# Nanobody recognition of a Thermanaerothrix HEPN domain protein

The target was a HEPN domain-containing protein from Thermanaerothrix, possibly a single domain of a larger chain. The site combined helix and loop surfaces, where acidic side chains lay among nonpolar ones.

Target sequence: MAFTPSTRAAIERELAQAEKARQAGNEGRARVCARRAVGLALRAFWDKDDLPQSSSVIPLLERLCEDPTLPETLRHTANHFLIRVTPDFRLPIEADLLAEARWLITELERLQKESTDENQTG

Starting nanobody: QVQLVESGGGLVQAGGSLRLSCAASGRTSSIKIMGWFRQAPGKERDIVAAIRLNTGRIYYADSVKGRFTISRDNAKNTVYLQMNSLKPEDTAVYYCNAYLPNPYNARYEQSWGQGTQVTVSS

Structure prediction before any mutation:
């Protein structure tokens, strides 16, 4: 099953807040909100793995990068995102941080649908 | 807390077949992912195949797709790698690997076997 409606709504709320923060010139908040949106997607992606209740987003991103069952493109993009959301706000954060967050979230949902949807349409 | 013992390696002619086994002992019910990696002389260790046990998602490296098959016998806590149509470039030390929950965060803990040599002669 893909993300629940409540999870999807929470993700979109964080992405909207990230966009609003960037438009207001608040790059720190934009980065935080983008990171939170990806964290929500990661927790939904692994909801069957009995994750610790209070796992922060950074270990979740690291788990994504380390998972050998995931495509290389996803793992590389996750690592690229991880580097830019860890705590050194001196690195340039461009508009595509939000695009990367959206791509990661979309790809995670796609992979989860593939694992639960048997493609057996006749 | 998990021990992994590989077997089944050896010398085989190109075009032949081998079946590797990895017997897990200890806290085997905690394992989330099992896989096979290989390391040829002078090269880095590369993923060969992996299986996520709670979803059944299987990943194969492109170089082995269609030739290698990963499987698990849950009753014996054993993972297999059936290797068909072997080529000299498949020559490597093959390692079994298991990913377990870290009790404190979302990261995996990894356990590795000692490795088993596979040599494919031309």

Residues are numbered sequentially along each chain, without an antibody numbering scheme. All structures and binding effects described here were computed, and none was measured in an experiment.

At the start, binder Ile33, Ala50 and Tyr99, drawn from the three complementarity-determining regions (CDRs), gathered around target Pro68. Binder Arg52 and Arg107 formed salt bridges with target Asp67 and Glu66, respectively. Each trial was compared with the parent sequence, meaning the best design up to that point.

## 1. Arg52 to Thr, Asn54 to Tyr, Tyr108 to Asn

Changing Arg52 to Thr and Asn54 to Tyr in CDR2, with Tyr108 to Asn in CDR3, was predicted to be strongly deleterious. In the parent sequence, Arg52 had rested against target Trp46 and paired with Asp67, Tyr108 had lain against target Arg63 and Asp67, and Asn54 had only grazed target Asp49. The variant could not be placed reliably and was discarded. Losing a charge pair and an aromatic surface together was a plausible cause.

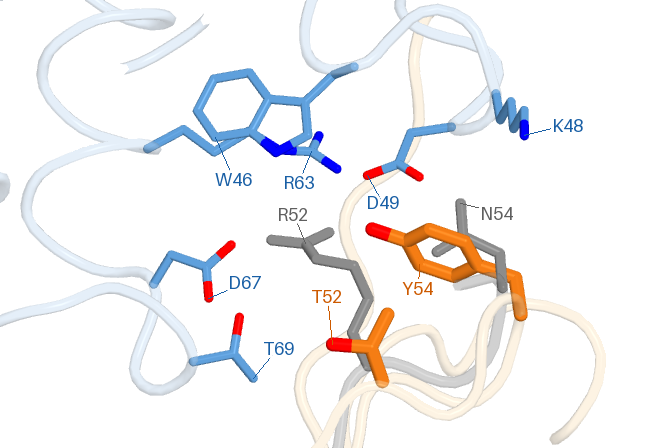
Asn54 to Tyr and Arg52 to Thr, overlaid on the parent pose, with old side chains gray, new ones orange, and target residues including Trp46, Asp49 and Asp67 blue. Dashes in these pictures mark polar contacts in a single prediction; the discussion ignores those that don't recur across predictions.

## 2. Ile51 to Leu, Tyr59 to Gly

The predicted effect of Ile51 to Leu with Tyr59 to Gly, both in CDR2, was positive. Position 51 stayed at the margin of target Thr69. Tyr59 had packed against that threonine, whereas glycine only skimmed it and target Pro68, and binder Thr55 gained contact with target Ser115. Removing the ring may have let the loop settle differently, although neither substitution was tested alone. This variant became the parent sequence.

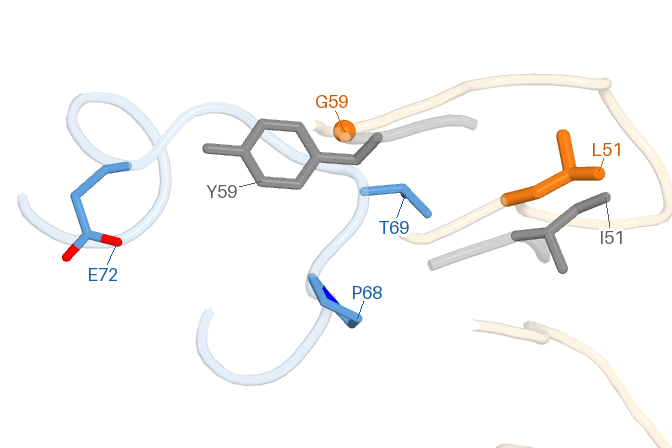
Tyr59 to Gly and Ile51 to Leu, with target Pro68, Thr69 and Glu72.

## 3. Ile33 to Lys, Ala106 to Val

Ile33 to Lys in CDR1 and Ala106 to Val in CDR3 had a large negative predicted effect and were dropped. Ile33 had supplied nonpolar contact to target Pro68. Ala106 had fitted against target Pro52 and Pro59 while its backbone hydrogen-bonded to target Arg63. No dependable binding arrangement emerged for the variant. A charge beside the proline ring, crowding by the branched valine, or both could have been responsible.

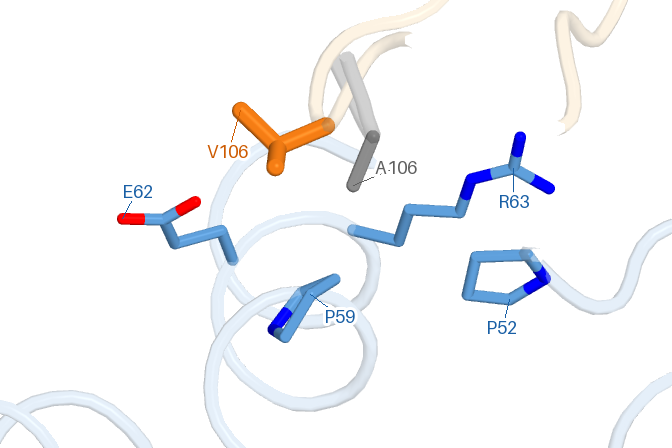
Ala106 to Val, with target Pro52, Pro59, Glu62 and Arg63.

## 4. Leu51 to Ile, Asn54 to Tyr, Ile58 to Leu

Together, the CDR2 substitutions Leu51 to Ile, Asn54 to Tyr and Ile58 to Leu were predicted to be neutral. Positions 51 and 58 remained in glancing contact with target Thr69. Position 54 exchanged a hydrogen bond to target Asp47 for packing against the same residue, possibly an even trade. The parent sequence was retained.

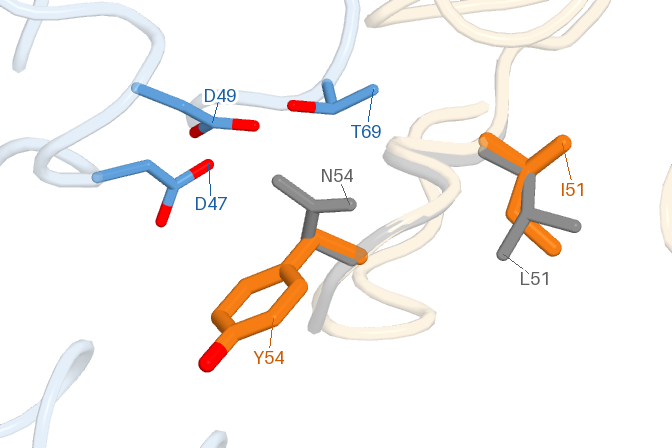
Asn54 to Tyr and Leu51 to Ile, with target Asp47, Asp49 and Thr69.

## 5. Gly59 to Arg

Changing Gly59 to Arg in CDR2 left predicted binding about the same. Where glycine had made little contact, arginine hydrogen-bonded to the backbone of target Pro68 and lay along Thr69 and Leu70. However, it also approached the positive charge of target Arg75, and binder Thr55 lost its packing against target Ser115. These costs may have cancelled the gains, and the substitution was not kept.

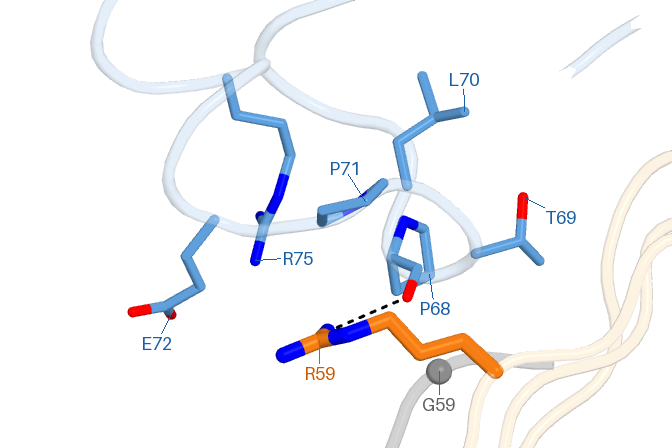
Gly59 to Arg, with target Pro68, Thr69, Leu70 and Arg75.

## 6. Asn54 to Ser

Asn54 to Ser, alone in CDR2, was predicted to be beneficial. Serine preserved the hydrogen bond to target Asp47, a hydroxyl being a good donor to a carboxylate. The new contacts arose elsewhere, as binder Arg52 packed against target Trp46 and binder Tyr108 against target Asp50. Making the same bond with a shorter side chain may have allowed a closer fit. Ser54 entered the parent sequence.

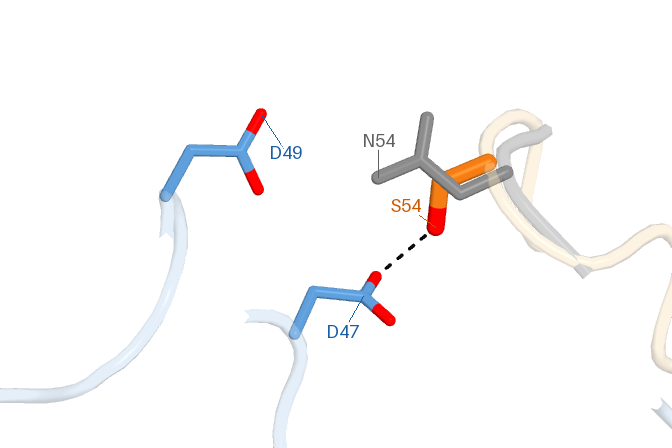
Asn54 to Ser, with target Asp47 and Asp49.

## 7. Gly56 to Asp

The prediction for Gly56 to Asp in CDR2 was neutral. Glycine had only brushed target Glu118, and aspartate found no lasting partner. The position apparently lay far enough outside the interface to tolerate a negative charge. The parent sequence kept its glycine.

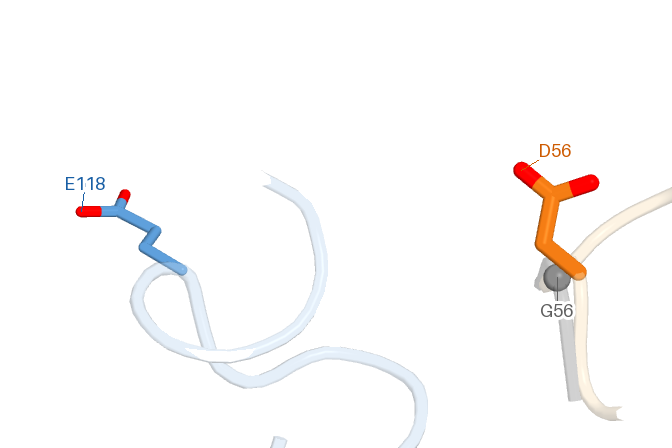
Gly56 to Asp, with target Glu118.

## 8. Leu51 to Ile, Arg57 to Tyr, Tyr108 to Leu

Combining Leu51 to Ile and Arg57 to Tyr in CDR2 with Tyr108 to Leu in CDR3 was predicted to be strongly deleterious. Arg57 had packed against target Phe45 and Leu70, formed a salt bridge with Asp67 and hydrogen-bonded to Thr69. Tyrosine offered only packing, against target Thr69 and Leu111.

Tyr108 had contacted target Asp50, Arg63 and Glu66, with hydrogen bonds to the acidic residues, but leucine kept only the Arg63 contact. Salt bridges from binder Lys32 to target Asp49 and from binder Arg52 to target Asp50 also disappeared, while position 51 stayed peripheral. The broad loss of polar contacts probably explained the result, and the variant was set aside.

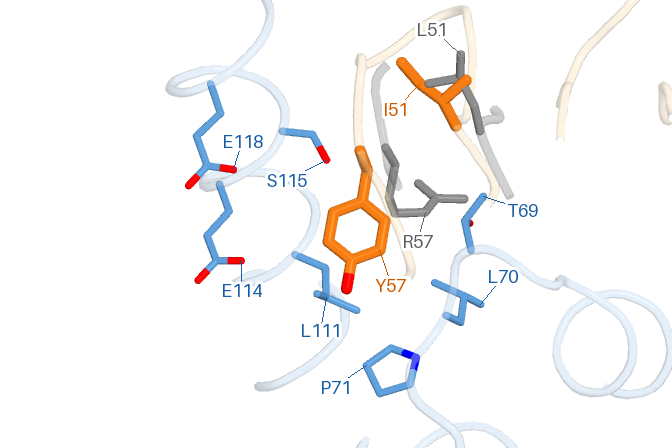
Arg57 to Tyr and Leu51 to Ile, with target Thr69, Leu70 and Leu111.

## 9. Thr55 to Arg, Arg57 to Phe, Gly59 to Tyr

For Thr55 to Arg, Arg57 to Phe and Gly59 to Tyr, all in CDR2, the predicted effect was negative. Position 55, previously marginal, gained a salt bridge to target Asp47 and hydrogen bonds to Ser115 and the Phe45 backbone. Tyr59 met target Pro68. Phe57 covered target Phe45, Leu70, Leu111 and Ser115 but could not reproduce arginine's bonds to Asp67 and Thr69, and binder Tyr108 lost its packing against target Asp50. The added contacts apparently did not repay these losses, so the parent sequence stood.

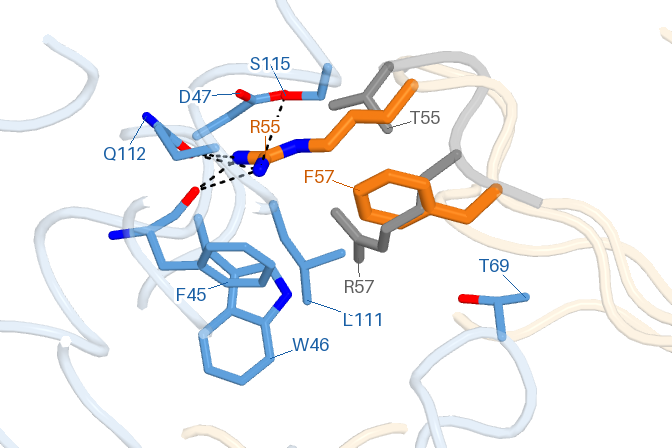
Arg57 to Phe and Thr55 to Arg, with target Phe45, Asp47, Leu111 and Ser115.

## 10. Tyr108 to Ile

On its own, Tyr108 to Ile in CDR3 had a strongly negative predicted effect and was rejected. Tyrosine had hydrogen-bonded to target Asp50 and, through its backbone, to Glu66, besides packing against Arg63. Isoleucine held no stable contact, and binder Lys32 lost its salt bridge to target Asp49. A short, branched hydrocarbon seemed unable to replace the reach and hydroxyl group of tyrosine on this charged surface.

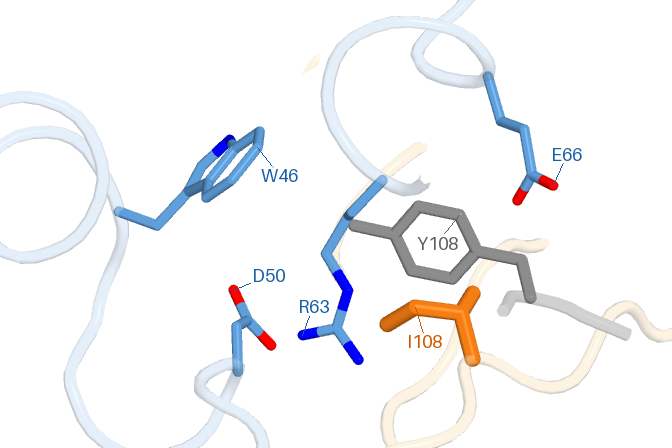
Tyr108 to Ile, with target Trp46, Asp50, Arg63 and Glu66.

## 11. Arg57 to Tyr

The single CDR2 substitution Arg57 to Tyr was predicted to be deleterious. The ring lay against target Phe45, Leu111 and Ser115, but the bonds to target Asp67 and Thr69 were gone, as was the packing of binder Arg52 against target Trp46. Arginine probably suited this position because its aliphatic stem served the nonpolar patch while its charged tip reached the aspartate. It remained in the parent sequence.

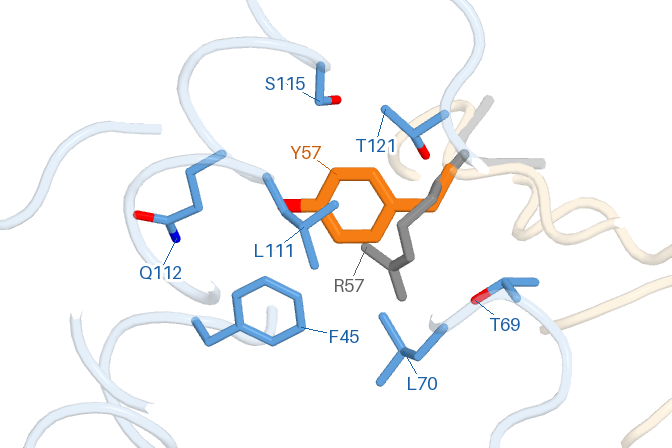
Arg57 to Tyr, with target Phe45, Thr69, Leu70, Leu111 and Ser115.

## 12. Thr55 to Gly, Tyr108 to Leu

Pairing Thr55 to Gly in CDR2 with Tyr108 to Leu in CDR3 gave a negative predicted effect. The backbone of Gly55 made new hydrogen bonds to target Ser115 and Asn119. Leu108 preserved the contacts with target Arg63 and Glu66, including the backbone hydrogen bond, but lost those with Asp50, while binder Lys32 switched from target Asp49 to Asp50. Partial retention of tyrosine's contacts may explain why the penalty was smaller than with isoleucine, though Gly55 could also have contributed. Neither substitution was carried forward.

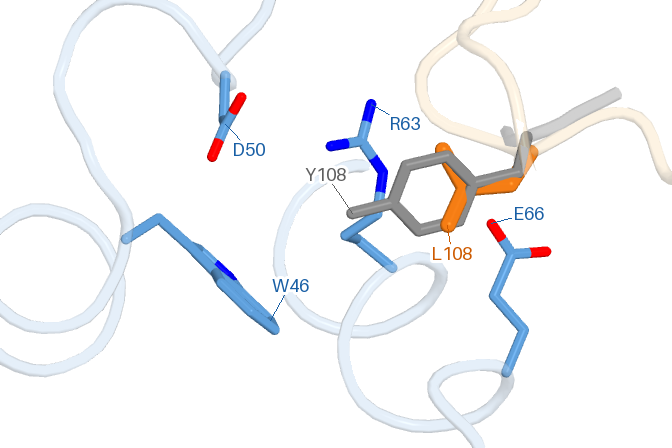
Tyr108 to Leu, with target Trp46, Asp50, Arg63 and Glu66.

## 13. Lys32 to Val, Leu51 to Ile, Glu109 to Ala

Lys32 to Val in CDR1, Leu51 to Ile in CDR2 and Glu109 to Ala in CDR3 were jointly predicted to be beneficial. Valine gave up the salt bridge to target Asp49 but still rested against Asp50. Position 51 stayed marginal, and position 109 had no persistent target contact in either form. Binder Ile33 gained packing against target Asp67, and binder Arg52 and Thr55 against target Asp47, while binder Tyr108 lost its packing against target Glu66. The contacts did not reveal which substitution mattered. All three passed into the parent sequence.

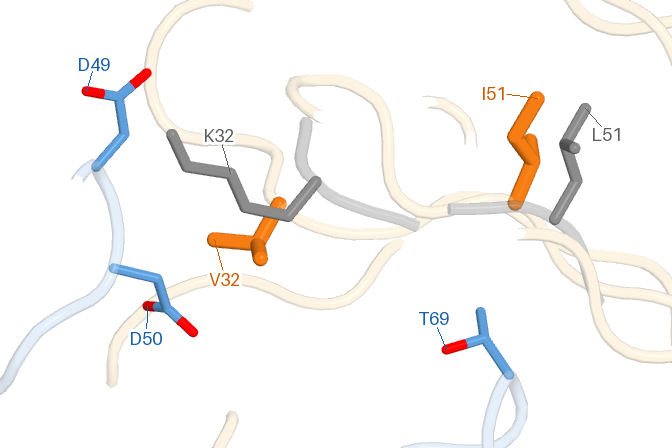
Lys32 to Val and Leu51 to Ile, with target Asp49, Asp50 and Thr69.

## 14. Arg52 to Thr, Ser54 to Gly

The predicted effect of Arg52 to Thr with Ser54 to Gly in CDR2 was strongly negative. Arg52 had formed salt bridges with target Asp47, Asp50 and Asp67 while leaning on Trp46. Threonine reached only target Thr69, and Gly54 lacked the hydroxyl that had bonded to target Asp47. Binder Val32, Ile33 and Thr55 also lost packing. Depriving the aspartate cluster of a positive charge and a hydrogen-bond donor was the likely cause, and the parent sequence was unchanged.

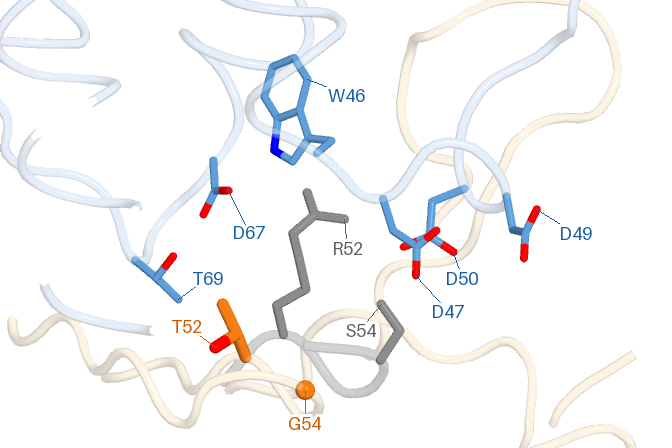
Arg52 to Thr and Ser54 to Gly, with target Trp46, Asp47, Asp50, Asp67 and Thr69.

## 15. Thr55 to Pro, Tyr99 to Glu

Thr55 to Pro in CDR2 and Tyr99 to Glu in CDR3 were together predicted to be highly deleterious and were not adopted. Position 55 left target Asp47, which also lost its bonds to binder Arg52 and Ser54. Glu99 scarcely reached target Pro68, against which tyrosine had packed, and brought a negative charge toward target Glu66. Proline may have distorted CDR2, and glutamate was probably a poor partner for a proline ring, but the effects were not separated.

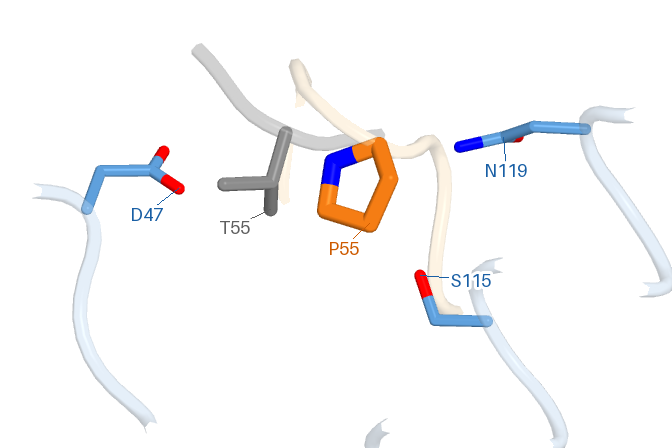
Thr55 to Pro, with target Asp47, Ser115 and Asn119.

## The resulting design and the preferences of the site

The best design came from trial 13. It differed from the start by Lys32 to Val, Asn54 to Ser, Tyr59 to Gly and Glu109 to Ala, position 51 having returned to isoleucine. The cumulative predicted effect was strongly positive, and the interface was modelled with confidence.

Final nanobody: QVQLVESGGGLVQAGGSLRLSCAASGRTSSIVIMGWFRQAPGKERDIVAAIRLSTGRIGYADSVKGRFTISRDNAKNTVYLQMNSLKPEDTAVYYCNAYLPNPYNARYAQSWGQGTQVTVSS

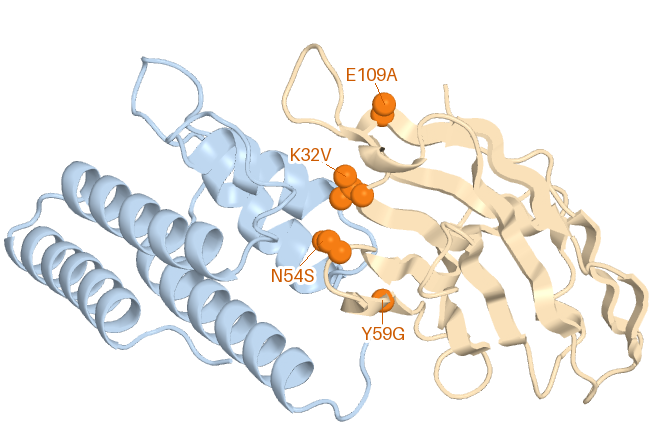
The final complex, with the target pale blue, the binder pale orange and the side chains that differ from the start as orange spheres.

The predictions favored a binder that met the target's aspartates with positive charges and hydrogen-bond donors. Binder Arg52 engaged target Asp47, Asp50 and Asp67, binder Arg57 combined nonpolar packing with a salt bridge to target Asp67, and the small Ser54 bonded to target Asp47. In CDR3, Tyr108 spanned target Asp50, Arg63 and Glu66. The best design also kept Ile33, Ala50, Tyr99 and framework Ile47 around target Pro68, a small Ala106 against target Pro59, and Arg107 paired with target Glu66, although none of these was tested alone.

Binder positions 51, 56 and 58 appeared tolerant of the changes tried, and position 59 accepted glycine or arginine about equally. The predictions disfavored aromatic replacements for Arg57, aliphatic replacements for Tyr108, and combinations that removed Arg52 or put a charge at position 33 or 99. Extra contacts around target Ser115 did not rescue variants that had given up bonds to the central aspartates.